User: The target is the Streptomyces transcriptional regulator WhiB: MSNYTGSVPDTARKTDWRTRAACQDVDPEIFFSALSEETAKAVCRSCPVVEQCLQFALDEDIQFGVYGGLNEDERRSLRRQAVRRQLTTEELTERSRYARQPKEPRTLAWLFEINTIAAFGDHLTWTGPNKAKFQGRTYTPKQVAFLVGRGRPATGILRSTCGTPECVRPEHIADTAERHSMTPEVDAA

The starting design is a 64-residue minibinder: MSRRERIEKALKKYMRITKINIRIFLYELEKAGGGASLEEKKEIVNAFFDFLESLVKKFFEELQ

Modelled complex:
Amino acid sequence: MSNYTGSVPDTARKTDWRTRAACQDVDPEIFFSALSEETAKAVCRSCPVVEQCLQFALDEDIQFGVYGGLNEDERRSLRRQAVRRQLTTEELTERSRYARQPKEPRTLAWLFEINTIAAFGDHLTWTGPNKAKFQGRTYTPKQVAFLVGRGRPATGILRSTCGTPECVRPEHIADTAERHSMTPEVDAA
Amino acid sequence: MSRRERIEKALKKYMRITKINIRIFLYELEKAGGGASLEEKKEIVNAFFDFLESLVKKFFEELQ
């Protein structure tokens, strides 16, 4: 499919803007994998027709992949904003430019990093609120640490294994399941 | 946010961190006490003061 846009009248060449798309020069598979999402976004940020590509994806309600520099969740969020705030085309375009800028991802790992500091000894201290809110859920500091360290939710009660109840180092926390299978701690007093 | 408000917020945060780490230091000393030499205990104490210096540095970095 040709990707062409430009100075010609829309009625004559609307579907041709694709011929100018930067993605024609790269492996198309990168736009459809979470592992290559940032690579795909970087290609889109250099694309001279990135805004036309995004508009196409919004108009067609594309459910998967990176289009116009945004993944499917970001496009969905942008569409919700446009409806809720009754954005003009210009306002939507400006918000899309901001959304395309490379950003530090706000993940649970990011939340953990910004809410911890190296503690005395081989421990970590939680510096944030005791109820950490992230993406509509509330977590304790140990729940955040365990999820980040294990990639799974805890089974049962989270307890320190290092003798320091306040520690949030993932290696120093165990759930009930892990305690049943663990060897005794090496630093028992 | 005013300069005073930034200082008060940072100070409250780092006082809380310090309080927690005093407890951690005491736990580390207690763990060491049963089998640690005097030199090992001195090393723990010295490491704690080094840690406190790092906290002071972080406090001032946050105020920049």

How does it sit?

Advisor: Two binder helices meet a patch of target strands and loops. The binder's I24, F25, E28, I44, A47, F48 and F51 surround the target's F120. Binder N21 hydrogen-bonds to target T125 and the F120 backbone, while binder R23 forms a salt bridge with target E166. All structures and outcomes here are computed predictions, plausible but untested by experiment.

User: What does K13S/R16L/R23N/F48K do to the binder?

Advisor: K13 grazes the target's T127, R16 hydrogen-bonds to the backbone of W126 and T127, R23 pairs with E166, and F48 rests on F120. The mutant underperforms badly in silico, with no reliable binding pose. Lost polar contacts or a charge beside F120 could be responsible.

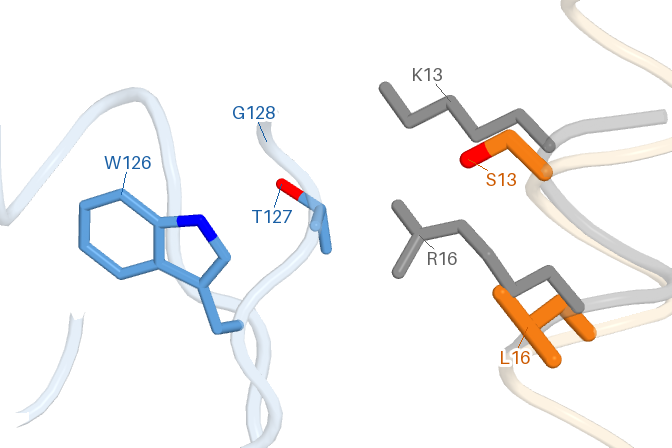
R16L and K13S overlaid on the parent's pose near target W126, T127 and G128, with old side chains gray, new ones orange and target residues blue. The close-ups each come from a single predicted structure, whose polar contacts are dashed; the text follows the consensus of the predictions, so the two can differ.

User: And K13R/F48I/F51Y/K58R?

Advisor: Besides K13 and F48, this replaces F51, which lies against target A119 and F120, and K58, which touches I117. It is predicted to be very damaging, and no convincing complex emerges. Altering both phenylalanines may spoil the fit around F120, though neither is tested alone.

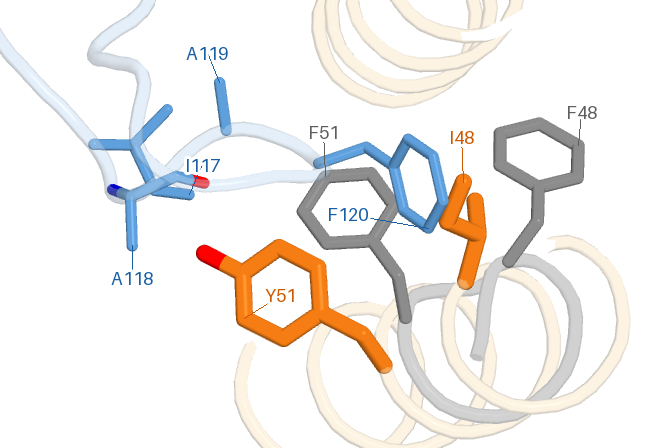
F51Y and F48I overlaid on the parent's pose beside target I117 through F120.

User: What about R16K/I24V/A47G/F51A?

Advisor: R16 binds the target backbone, I24 touches F120, H123 and T164, and A47 and F51 also meet F120. The combination is expected to hurt severely, leaving the pose uncertain. Smaller side chains probably leave gaps around F120, and glycine can destabilize a helix.

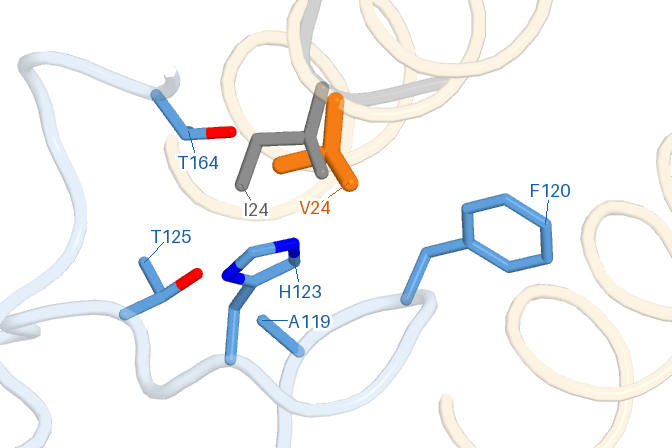
I24V overlaid on the parent's pose among target A119, F120, H123, T125 and T164.

User: K58Y by itself?

Advisor: K58 leans on the target's I117. This mutant underperforms by a wide margin in silico and has no dependable pose. A rigid ring may fit poorly where a flexible lysine sits, but the contacts give no clear explanation.

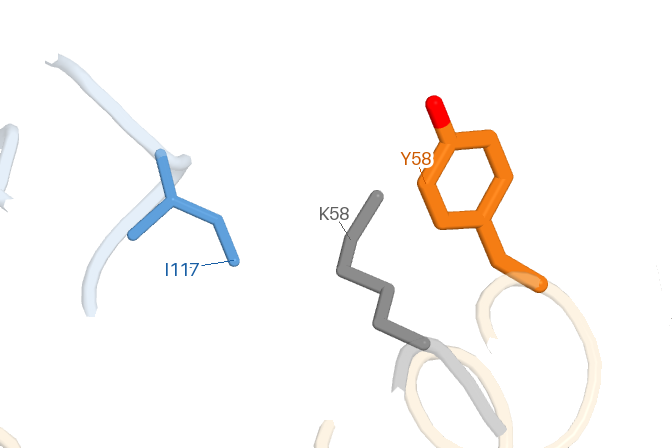
K58Y overlaid on the parent's pose next to target I117.

User: How does F25K fare?

Advisor: F25 sits against the target's F120. The mutation is predicted to be highly damaging, and the binder finds no settled position. Lysine likely brings an unpaired charge into a hydrophobic contact.

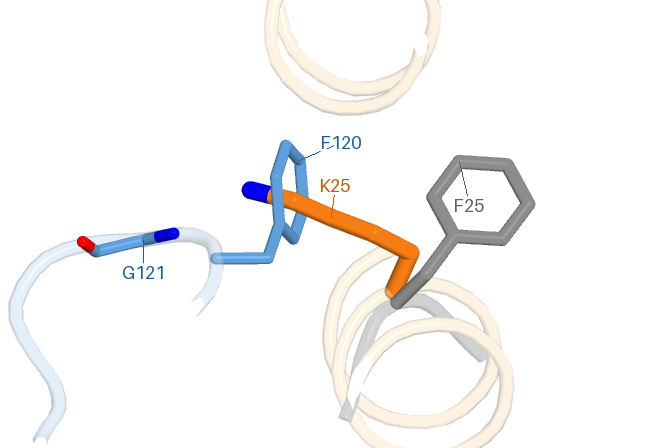
F25K overlaid on the parent's pose by target F120 and G121.

User: And R16N/A47V/F51M/K58Y?

Advisor: The original residues reach the target at W126 and T127 (R16), F120 (A47 and F51), A119 (F51) and I117 (K58). Heavy damage is predicted, again without a trustworthy pose. K58Y does that alone, so little can be inferred about the others.

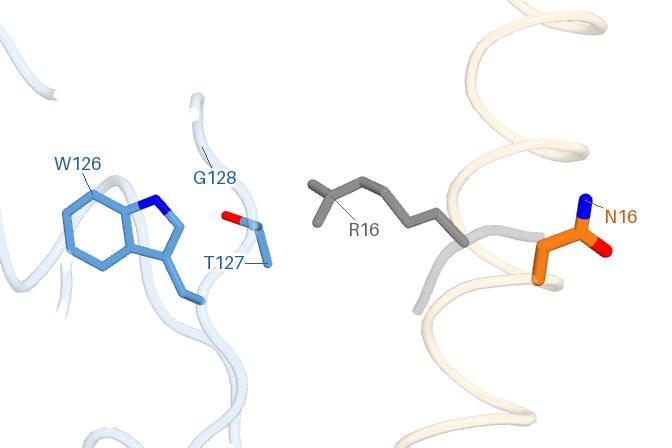
R16N overlaid on the parent's pose near target W126, T127 and G128.

User: What happens with Y14W?

Advisor: Y14 only brushes the target's I117. The mutant strongly outperforms the parent sequence in silico and takes its place. W14 packs against I117, and its larger ring probably covers that hydrophobic side chain better. This apparently outweighs changes elsewhere: binder I17 leaves I117, R16 loses its hydrogen bond to W126, and E28 approaches the target's similarly charged D122.

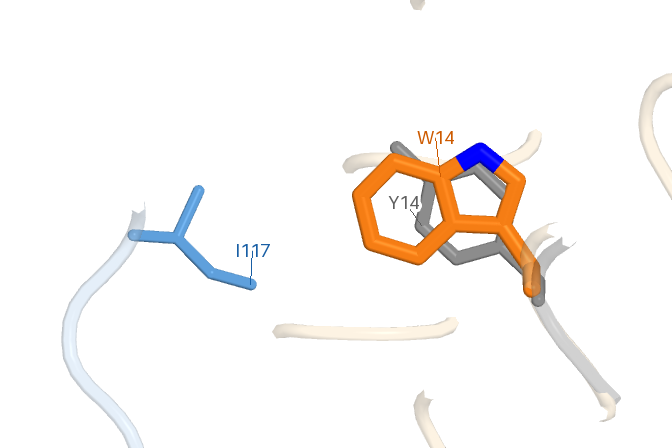
Y14W beside target I117, with the old binder overlaid on the new pose.

User: On that parent, what about R6K/K13R/I44M/Q64L?

Advisor: R6 and Q64 have no lasting target contact, K13 now rests on T127, and I44 meets F120. The set is expected to hurt, so the parent stays. R13 hydrogen-bonds to the T127 backbone and binder Y27 gains contact with T164 and P165, but M44 only skims F120 and binder A47 loses it. Looser packing there is a possible cause, though no mutation is isolated.

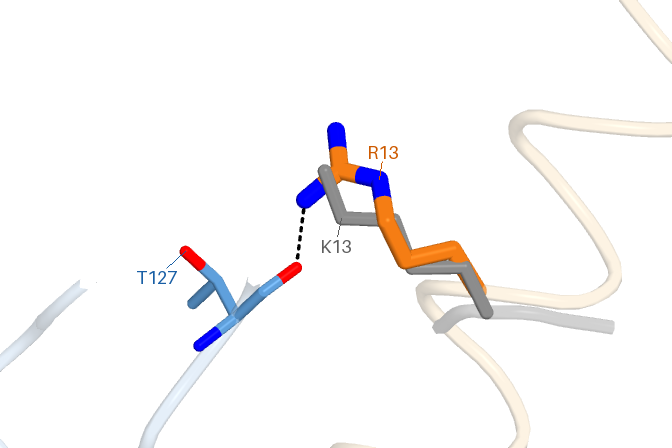
K13R next to target T127.

User: And R6K/I24F/E28R?

Advisor: R6 is off the interface, I24 touches target F120, H123 and T164, and E28 contacts F120 and hydrogen-bonds to H123 near D122. In silico, this mutant underperforms sharply. F24 reaches A119, E166 and C167 but loses F120, while R28 keeps F120 without the H123 bond. Binder K13 and K58 also lose their contacts. The bulkier residues may displace the helix, outweighing any relief of repulsion from D122.

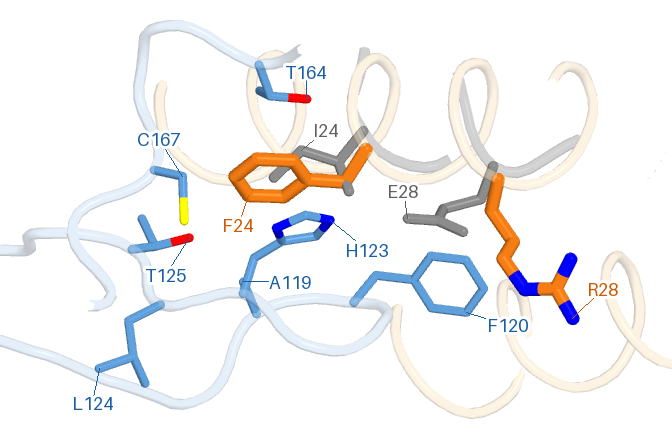
I24F and E28R among target A119, F120, H123, L124, T125, T164 and C167.

User: What does R16M/F25N/L55F/K58Q do?

Advisor: R16 now lightly touches target W126 through G128, F25 covers F120, L55 grazes I117, and K58 rests against it. The mutations are predicted to be very damaging, with no credible pose. A polar residue at 25 is a plausible culprit, echoing F25K, but the others may contribute.

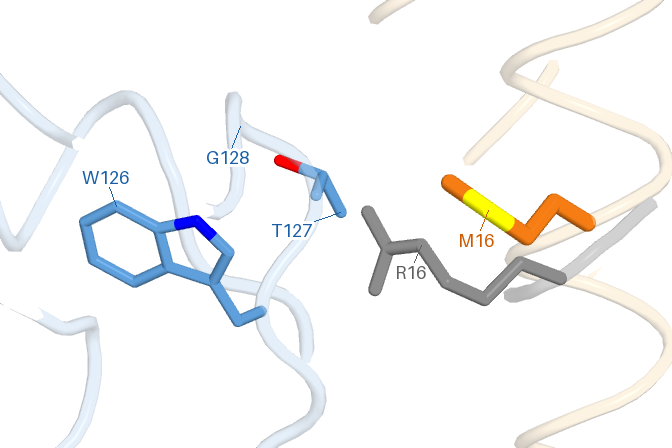
R16M near target W126, T127 and G128.

User: T18I alone?

Advisor: T18 makes no steady contact with the target. The mutation is predicted to be tolerated, without a gain, and the parent is unchanged. I18 also stays clear of the target, which probably explains the indifference. Binder K58 loses its I117 contact at no evident cost.

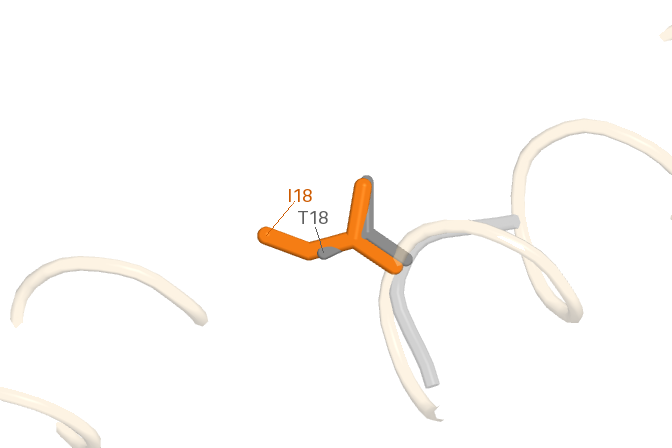
T18I, with no target residue close enough to draw.

User: And L11H?

Advisor: L11 also lies away from the target. The mutant performs about as well as the parent in silico and is not adopted. H11 makes no lasting contact. Binder R16 regains its W126 bond and E28 moves away from D122, while K13 and K58 lose their contacts. These shifts may cancel or simply matter little.

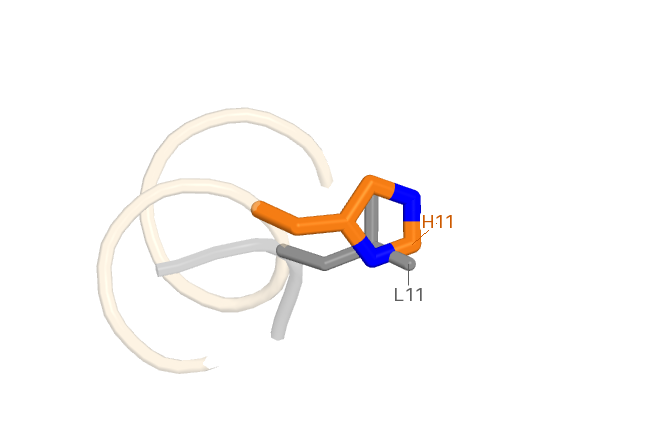
L11H, with no target residue within drawing range.

User: What about R6K/N21Q/F25L?

Advisor: R6 touches nothing on the target, N21 packs on A119 and hydrogen-bonds to T125 and the F120 backbone, and F25 lies on F120. Together they are expected to hurt greatly. Q21 keeps the same partners and R16 recovers its W126 bond, but L25 scarcely reaches F120. The longer glutamine might hold the helix away, though the contacts don't settle the cause.

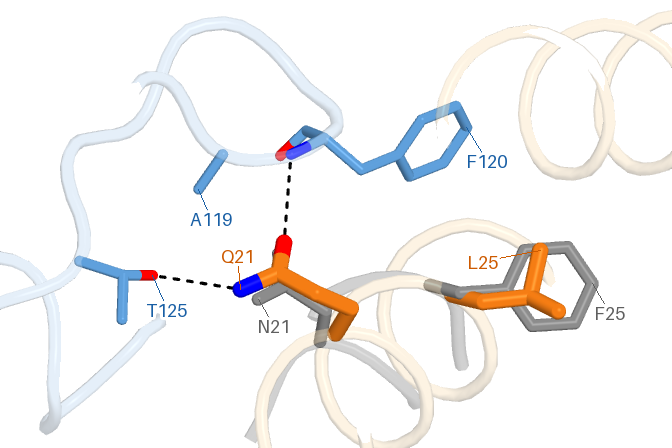
N21Q and F25L beside target A119, F120 and T125.

User: How does T18I/Y27R/I44M/S54D fare?

Advisor: T18 and S54 lack steady target contacts, Y27 lies against C162 and G163, and I44 touches F120. This combination is predicted to be advantageous and becomes the parent sequence. R27 forms a salt bridge with E166, and binder E28 is no longer close to D122. I18 and D54 stay off the target. The new charge pair is a plausible reason, although it is not isolated. M44 again only skims F120 and A47 loses it, so that loosening alone is unlikely to explain why the earlier I44M mutant underperforms.

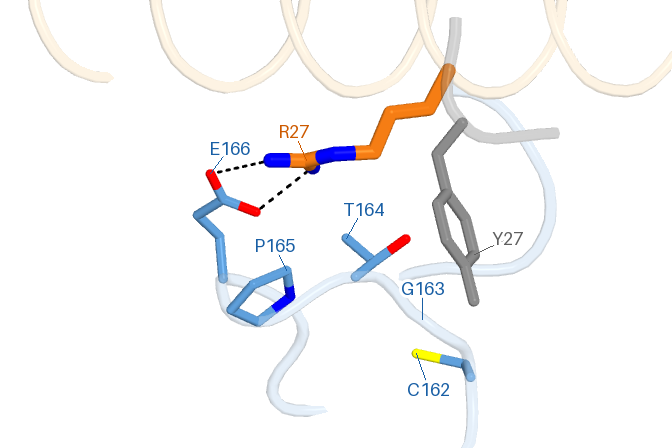
Y27R beside target C162 through E166.

User: And R23K on this parent?

Advisor: R23 has a salt bridge with the target's E166. Lysine is predicted to be tolerated, with no real change, so arginine stays. K23 makes only faint contact with E166. Perhaps R27 makes the bridge from 23 dispensable.

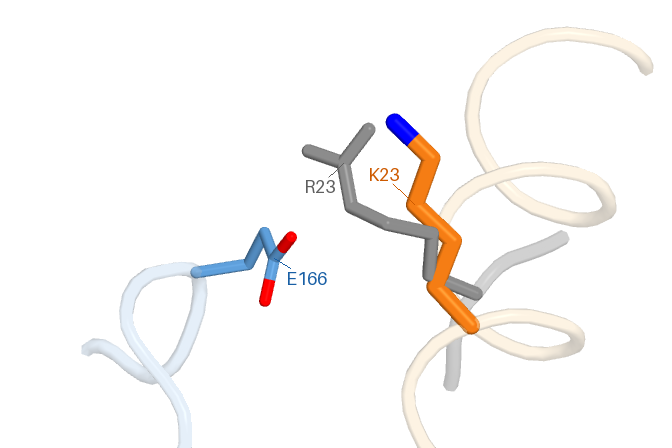
R23K next to target E166.

User: What does A10L/I20T/F25L do?

Advisor: A10 is off the interface, I20 rests against target E166, and F25 against F120. The mutant outperforms the parent in silico and is carried forward. L10 makes no steady contact, T20 still meets E166, and this time L25 packs properly on F120. Binder I17 and N21 lose their T125 contacts, and E28 leaves F120. Threonine may suit a charged neighbor better than isoleucine, but the credit can't be divided. Leucine at 25 is evidently workable in this setting.

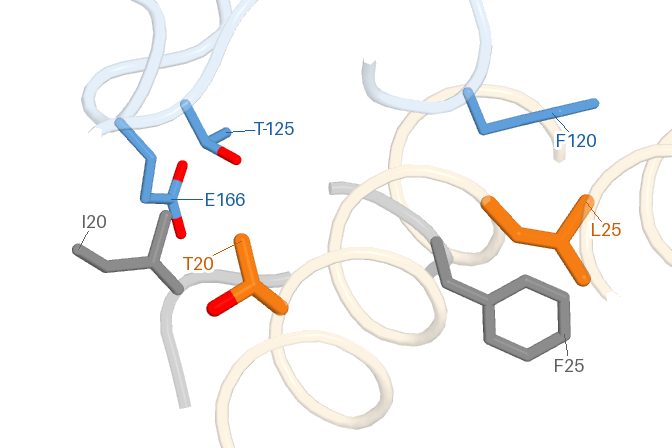
I20T and F25L near target F120, T125 and E166.

User: Which design is best overall?

Advisor: The one carrying A10L/Y14W/T18I/I20T/F25L/Y27R/I44M/S54D, which far outperforms the start in silico and has a confidently predicted interface: MSRRERIEKLLKKWMRIIKTNIRILLRELEKAGGGASLEEKKEMVNAFFDFLEDLVKKFFEELQ

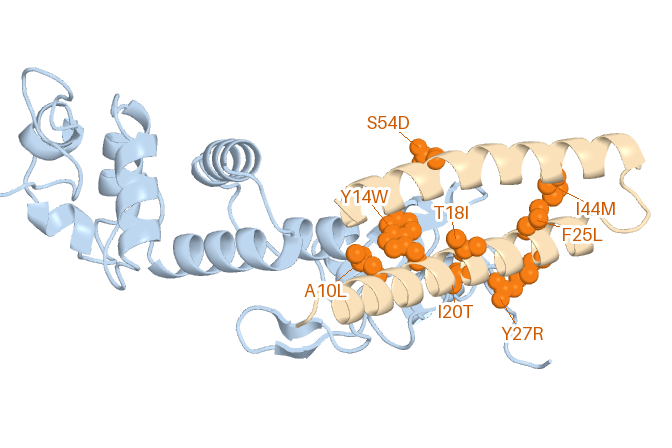
The whole final complex, with the target pale blue, the binder pale orange and side chains that differ from the start as orange spheres.

User: So what does this target want from a binder?

Advisor: The predictions favor a hydrophobic cradle for the target's F120, built from binder I24, L25, M44, F48 and F51, with N21 hydrogen-bonding to the F120 backbone. They favor a large aromatic at binder position 14, where tryptophan joins I17 against target I117 and gives the only gain traceable to a single mutation. Around target E166, the best design places a small polar T20 and a positive R27, while binder K31 hydrogen-bonds to the nearby C162 backbone.

The models argue most directly against lysine at binder position 25 and tyrosine at 58. Mutants that resize I24, lengthen N21 or replace F48 or F51 also underperform, though always with other mutations present. Binder positions 11 and 18 appear more forgiving, as does 23 when R27 is in place.